# Fitting a nanobody to an acidic and aromatic protein surface

A surface that mixes carboxylates with aromatic rings and exposed backbone poses a chemical problem: covering its greasy parts pays, but polar groups stripped of water need new partners. The site studied here, on a gamma-glutamylcyclotransferase AIG2-like domain-containing protein from Sphingomonadales, was such a surface.

Target sequence: MKLFFYGVLMEHLAGRDVCDMLVGIGPGLPAWACGTLYAVPDPQGWYPALLPGTGRVQGMLHDAETVDLAALDHFEGVNTHDPLTGDYRRAEIEAKTAVGARLRVQAYLWNHAVGKNLIRLPAGDFSSWLKQMRRRPFGDV

Starting nanobody (VHH): EVQLVESGGGLVQTGDSLRLSCAASGSTYGFSAMAWFRQAPGKQRELVARVGLRGFKIYADFAKVRFTISRDTAKQTVYLQMSSLRPEDTAVYYCAVNFFNRWYWGQGTQVTVSS

Predicted structure:
Amino acid sequence: MKLFFYGVLMEHLAGRDVCDMLVGIGPGLPAWACGTLYAVPDPQGWYPALLPGTGRVQGMLHDAETVDLAALDHFEGVNTHDPLTGDYRRAEIEAKTAVGARLRVQAYLWNHAVGKNLIRLPAGDFSSWLKQMRRRPFGDV
Amino acid sequence: EVQLVESGGGLVQTGDSLRLSCAASGSTYGFSAMAWFRQAPGKQRELVARVGLRGFKIYADFAKVRFTISRDTAKQTVYLQMSSLRPEDTAVYYCAVNFFNRWYWGQGTQVTVSS
Repeated sequence: MKLFFYGVLMEHLAGRDVCDMLVGIGPGLPAWACGTLYAVPDPQGWYPALLPGTGRVQGMLHDAETVDLAALDHFEGVNTHDPLTGDYRRAEIEAKTAVGARLRVQAYLWNHAVGKNLIRLPAGDFSSWLKQMRRRPFGDV
Repeated sequence: EVQLVESGGGLVQTGDSLRLSCAASGSTYGFSAMAWFRQAPGKQRELVARVGLRGFKIYADFAKVRFTISRDTAKQTVYLQMSSLRPEDTAVYYCAVNFFNRWYWGQGTQVTVSS
């Protein structure tokens, strides 16, 4: 199976706890997915929310055959049947690679309504937005 | 084993404030969510407020203005600050935590608001 990361799970944004959960993950490949990207504010840093949509979202695609998905799902607060526990749901989406390959992959999608506190990222690039706005990602010490 | 220790309930008067605390233990990865529910006599248990691992908060409509949920990750403790209490807030308040898609519940603490 393949995972599409677009936020704090990406290697250059990942904190120590995330890196420990991702031991054995395959190398990252740049990819894009259709969707609408938002930034979620928190006192401990910013994290992204991906929703269905027509925008272009940049991310990294990884082979996740050996990843501990249960631990990763717990870190993402995944519970697709209970919004009280799940901030995200893991779902199949289509991703596109730089060479135009279309792949069915897994990604973490935001599981709540978009409120006034979320900031739309029209460029679809969470890493660039953090750098441009001088913001810290969630989990950065 | 997940264990929950609730405190802070009691008898107060209309307009008073009260702070509930719940200390949780038994998690290696922390809890994906921590929450307060309440159950008034003859009513179903209902959400008061919930906070996720990354701090995202959800409030019931009746709680949005008067109540504040927070968590202390280092202590694995969740708090409910209740302000402007009313008699209709009288209920047993239950701490709850989620660990790997399973809810664990405290024994409940009574809050009684007199006229």

All structures and binding outcomes below were computed, and none was measured. Each trial made replacements in the binder and compared the variant with the reference, the best design up to that point. Numbering is sequential along each chain and follows no antibody scheme.

## Trial 1: Arg50→Lys

Arg50, in the binder's second binding loop (CDR2), formed a salt bridge with target Asp87, lay against Leu84 and hydrogen-bonded to that leucine's backbone. In predicted binding, the advantage went to the reference. Lysine could not be placed reliably. Charge alone was apparently insufficient, perhaps because arginine's broad guanidinium group can reach two partners at once.

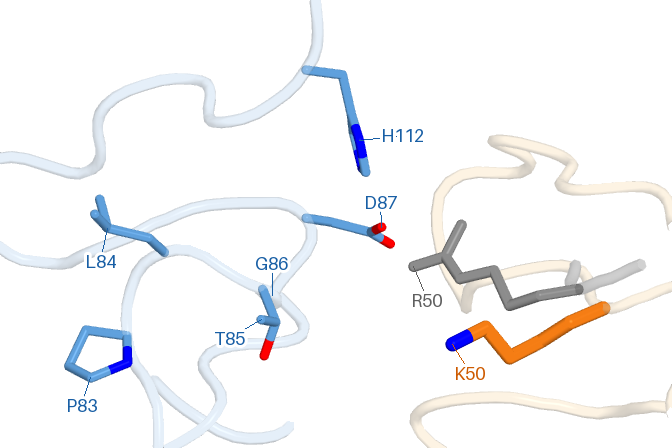
Arg50→Lys near target Leu84 and Asp87, with the old side chain gray, the new one orange and target residues blue. Throughout, dashed lines are the polar contacts of just the one model drawn; the text follows the consensus of the predictions, so the two can differ.

## Trial 2: Arg54→Lys

Arg54 of CDR2 rested on target Tyr47 and Phe138 and paired with Glu76. Predicted binding improved greatly, and the variant became the reference. Lysine kept those contacts, added Phe75 and Tyr88, and made backbone hydrogen bonds involving Tyr47 and Phe75. Its slimmer tip probably fitted more easily among the rings.

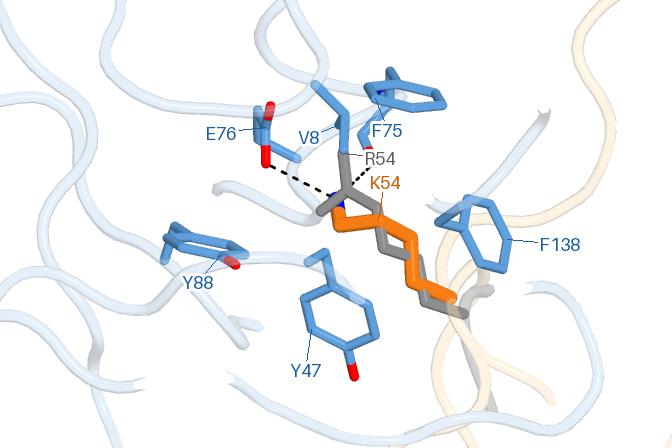
Arg54→Lys among target Tyr47, Phe75, Glu76, Tyr88 and Phe138.

## Trial 3: Tyr29→Ile/Ser32→Arg

In CDR1, Tyr29 hydrogen-bonded to target Asp68 and touched Ala71, while Ser32 grazed His74, Gly77 and Thr85. The model suggested that the pair severely hindered recognition. It gave no dependable structure, so crowding by the much larger arginine remained only a guess.

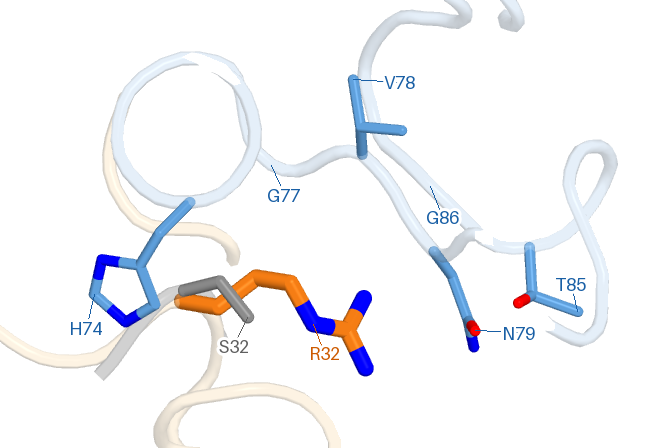
Ser32→Arg near target His74, Gly77 and Thr85.

## Trial 4: Gly30→Val/Arg50→Lys

Gly30 of CDR1 made a backbone hydrogen bond to target His74, and Arg50 held Leu84 and Asp87. Benchmarked against the reference, the variant ranked far lower for predicted binding. Its geometry was uncertain. Lys50 had already fared poorly alone, and valine's share could not be separated.

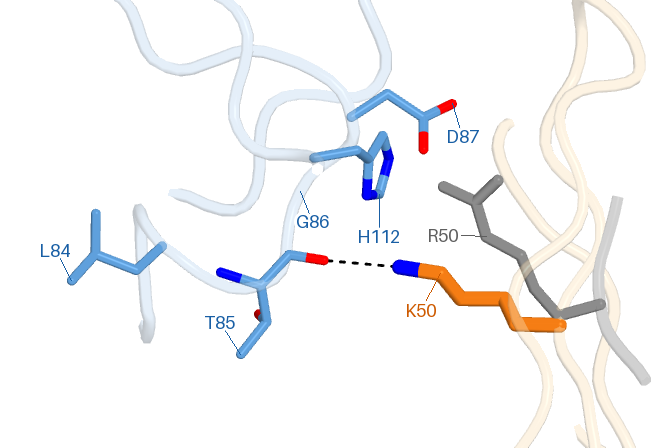
Arg50→Lys beside target Leu84, Thr85 and Asp87.

## Trial 5: Gly30→Leu

Here Gly30, with its backbone bond to target His74, was replaced alone. The binding prediction favored the reference. Leucine kept the bond, but binder Lys54, Phe99 and Trp103 lost contact with target Tyr88, His74 and Asp82, respectively. The side chain gained no partner and may have shifted how the binder sat.

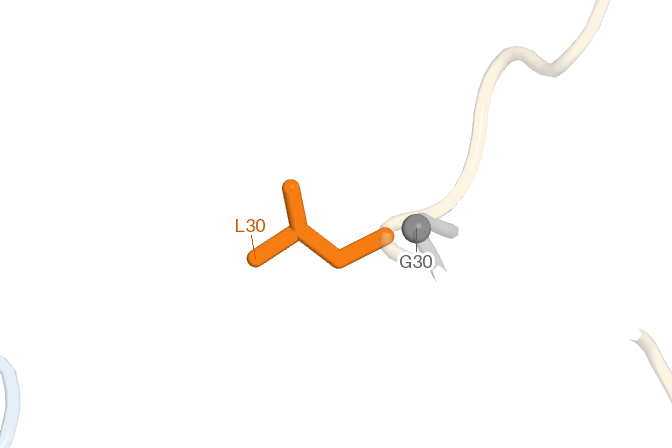
Gly30→Leu, with no target residue near enough to be drawn.

## Trial 6: Tyr29→His/Gly30→Pro

Binder Tyr29 contacted target Asp68 and Ala71, and Gly30 bonded to His74. Computed binding improved, and both replacements were carried forward. Pro30 retained the backbone bond, but His29 had no steady partner and binder Trp103 lost target Asp82, so contacts did not explain the gain. Proline may have stiffened the loop in a useful shape, which leucine could not do, though neither replacement was isolated.

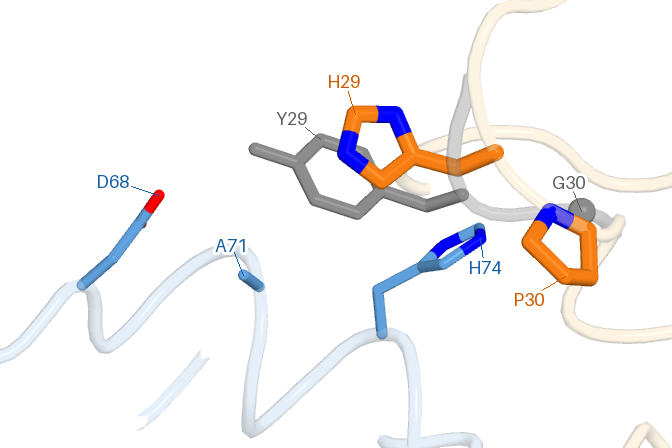
Tyr29→His/Gly30→Pro near target Asp68, Ala71 and His74.

## Trial 7: Gly52→Ser/Lys54→Trp

Gly52 of CDR2 brushed target Asp87, while Lys54 sat among the target's aromatic rings and paired with Glu76. The model suggested that these replacements greatly impaired recognition. Neither new residue had a reliable position. Tryptophan could not supply the salt bridge, a plausible cause, although serine might also have crowded the loop.

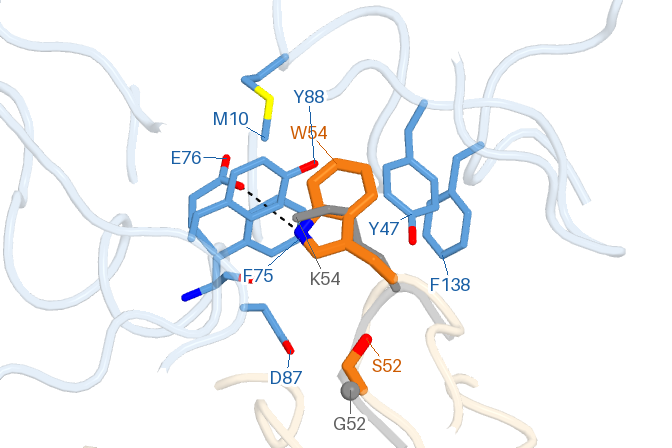
Gly52→Ser/Lys54→Trp with target Tyr47, Glu76, Asp87 and Tyr88.

## Trial 8: Lys54→Arg/Gly55→Asn

Binder Lys54 engaged target Glu76 and the surrounding rings, while its neighbor Gly55 only skimmed Asp42 and Tyr47. Set against the reference, the variant ranked higher for predicted binding and took its place.

Asn55 lay against target Asp42 and hydrogen-bonded to it, and Arg54 kept the salt bridge but not the Phe75 contact. Binder Ser32 also gained a hydrogen bond to the backbone of target Thr85, and binder Ile58 met target Pro83. Since arginine had earlier trailed lysine, asparagine seemed the likelier contributor, but it was never tested alone.

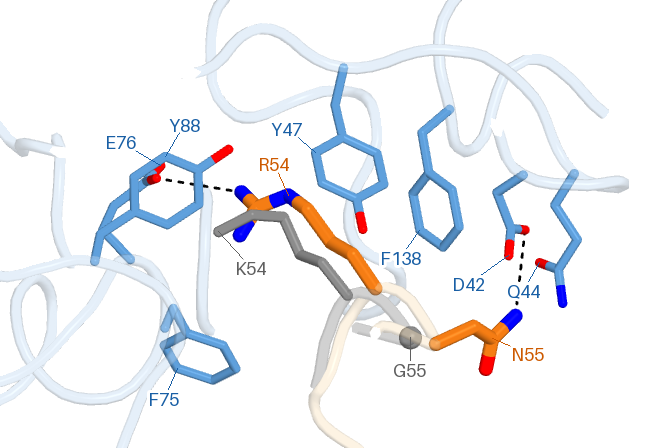
Lys54→Arg/Gly55→Asn near target Asp42, Tyr47 and Glu76.

## Trial 9: Phe56→Arg

Phe56 of CDR2 leaned on target Trp110 and His112. In predicted binding, the reference held a large advantage. No trustworthy arrangement emerged for arginine. Despite the acidic residues nearby, this spot apparently preferred an aromatic ring to a flexible, charged chain.

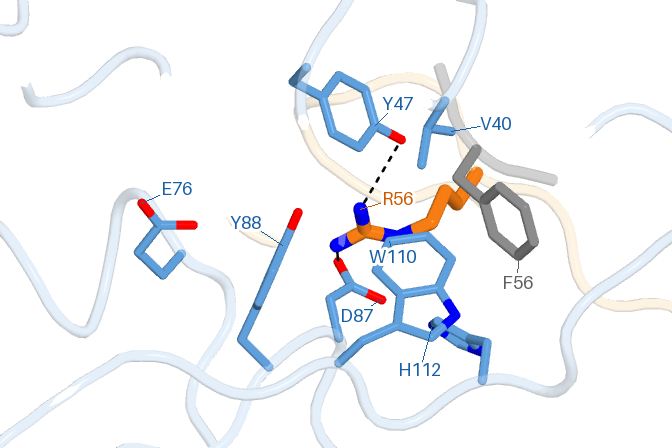
Phe56→Arg near target Asp87, Trp110 and His112.

## Trial 10: Phe56→Tyr

The same binder ring, lying on target Trp110 and His112, received a hydroxyl group. Predicted binding was essentially unchanged, and the reference kept phenylalanine. Tyrosine preserved both contacts, and binder Asn101 gained a hydrogen bond to target Asn79 without evident benefit. Together with the arginine result, this suggested that the ring was what mattered.

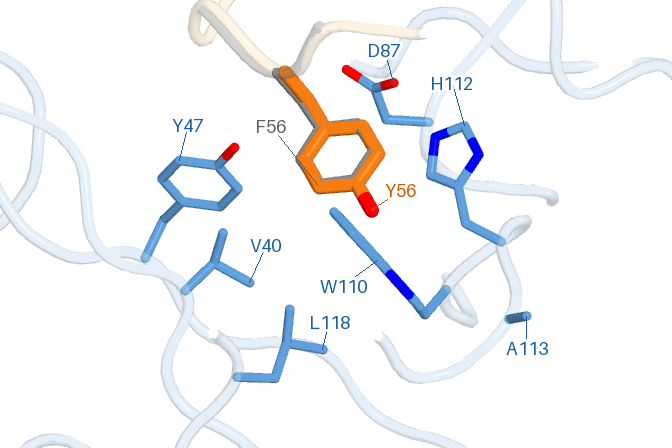
Phe56→Tyr beside target Val40, Trp110 and His112.

## Trial 11: Asn55→Lys/Phe100→Tyr

Binder Asn55 bonded to target Asp42, while Phe100 of CDR3 covered target Ala71 and His74 and made a backbone bond to the latter. According to the model, the pair strongly hindered recognition. The variant's contacts could not be assigned, so either replacement might have been responsible. Offering lysine to an aspartate evidently did not guarantee a gain.

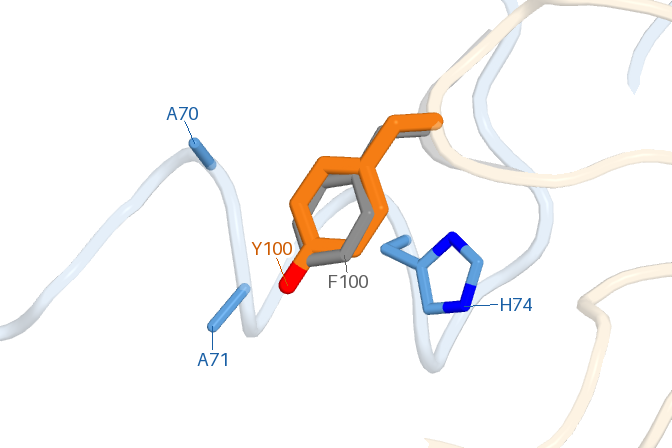
Phe100→Tyr near target Ala70, Ala71 and His74.

## Trial 12: Ser32→Tyr/Phe100→Val

Binder Ser32 bonded to the backbone of target Thr85, and Phe100 lay over Ala71 and His74. Compared with the reference, the variant ranked far lower for predicted binding. It could not be positioned with confidence. Both larger residues tried at position 32 accompanied large losses, hinting at limited room, but each came with a second replacement.

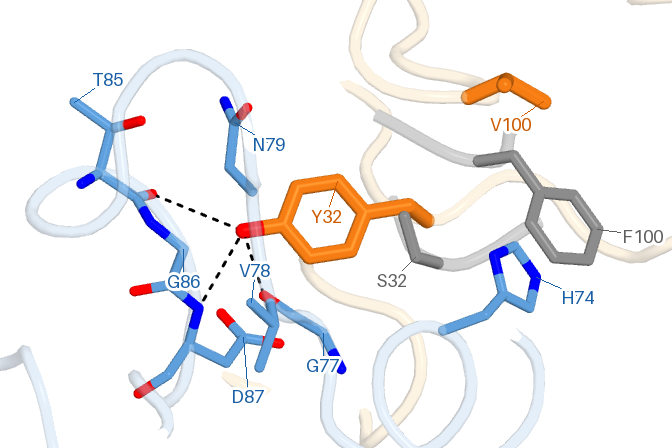
Ser32→Tyr/Phe100→Val with target His74, Gly77 and Thr85.

## Trial 13: Arg54→Phe/Phe100→Val

Binder Arg54 paired with target Glu76 amid Tyr47, Tyr88 and Phe138, and binder Phe100 touched target Ala71 and His74. The predicted binding advantage lay with the reference. Phe54 kept the aromatic neighbors and reached target Leu9, Leu13 and Asp87, but lost the salt bridge. Val100 held His74 but not Ala71. Elsewhere, binder Ala33 and Trp103 gained target Thr85, while binder Leu47 lost target Leu84. The added packing apparently failed to repay these losses.

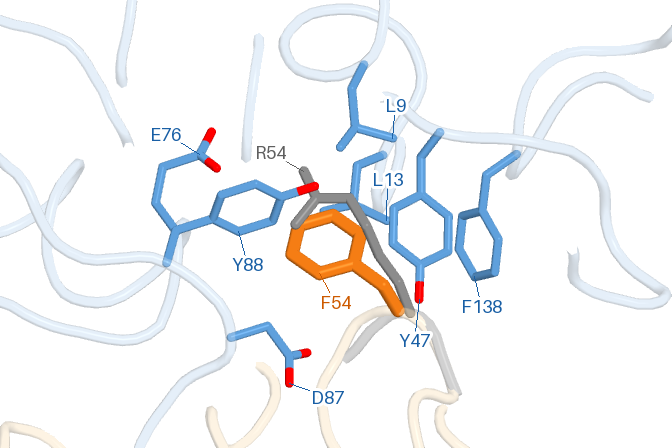
Arg54→Phe among target Leu9, Leu13, Tyr47, Glu76 and Tyr88.

## Trial 14: Arg50→His/Arg54→Ser

These binder arginines formed salt bridges with target Asp87 and Glu76, respectively. Computed binding weakened greatly relative to the reference. No reliable structure resulted, but both new side chains were shorter and largely uncharged, so probably neither bridge survived.

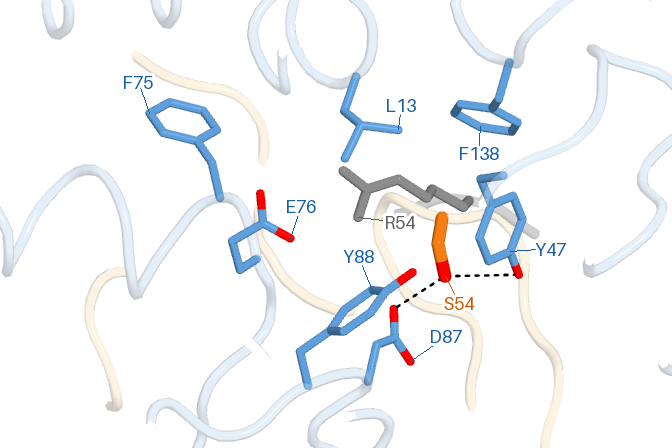
Arg54→Ser near target Tyr47, Glu76 and Tyr88.

## Trial 15: Phe31→Gln/Arg54→Tyr

Phe31 of CDR1 scarcely reached target His74, while Arg54 held Glu76 and the nearby rings. The model suggested that the pair sharply reduced recognition. Gln31 grazed target Ala14, and Tyr54 touched Leu13, Tyr47, Tyr88 and Phe138 without the salt bridge or the backbone bond to Tyr47. Binder Pro30, Ser32 and Asn55 also lost their hydrogen bonds to the target, suggesting that one or both replacements had displaced the loops.

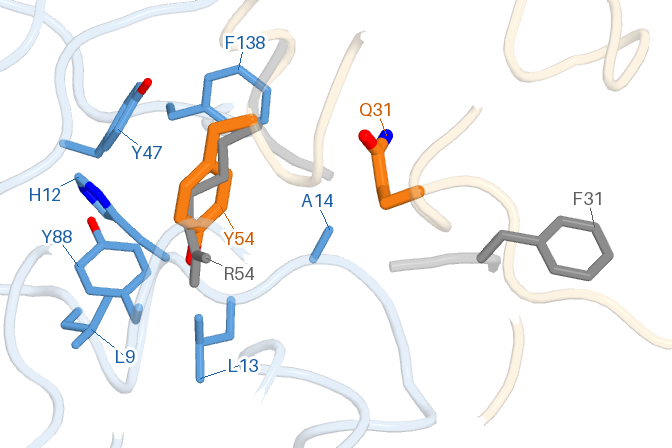
Phe31→Gln/Arg54→Tyr with target Leu13, Ala14, Tyr47 and Phe138.

## The resulting design

The best design came from trial 8 and ranked far above the start in predicted binding, with a confidently modelled interface. It carried Tyr29→His/Gly30→Pro/Gly55→Asn, position 54 having returned to arginine. In this complex, His29 and Pro30 both rested on target Phe75.

Final sequence: EVQLVESGGGLVQTGDSLRLSCAASGSTHPFSAMAWFRQAPGKQRELVARVGLRNFKIYADFAKVRFTISRDTAKQTVYLQMSSLRPEDTAVYYCAVNFFNRWYWGQGTQVTVSS

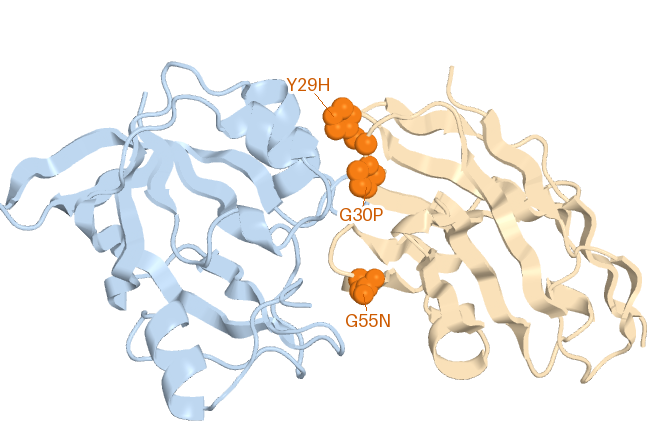
The whole final complex, with the target pale blue, the binder pale orange and side chains that differ from the start as orange spheres.

## What this target wants from a binder

The predictions favored an interface anchored by CDR2: arginine at binder position 50 for target Asp87 and the Leu84 backbone, a long positive side chain at 54 for Glu76 and its surrounding rings, and phenylalanine or tyrosine at 56 for Trp110 and His112. Asn55, facing target Asp42, was favored together with Arg54, as was the His29/Pro30 pair. Binder Ser32 and Phe100 contacted target Thr85 and His74, though their importance was inferred only from paired replacements.

Tested alone, lysine at 50, leucine at 30 and arginine at 56 were disfavored. Less directly, the predictions argued against enlarging position 32, replacing Phe100, or giving up the charge at 54, even in exchange for more hydrophobic contact.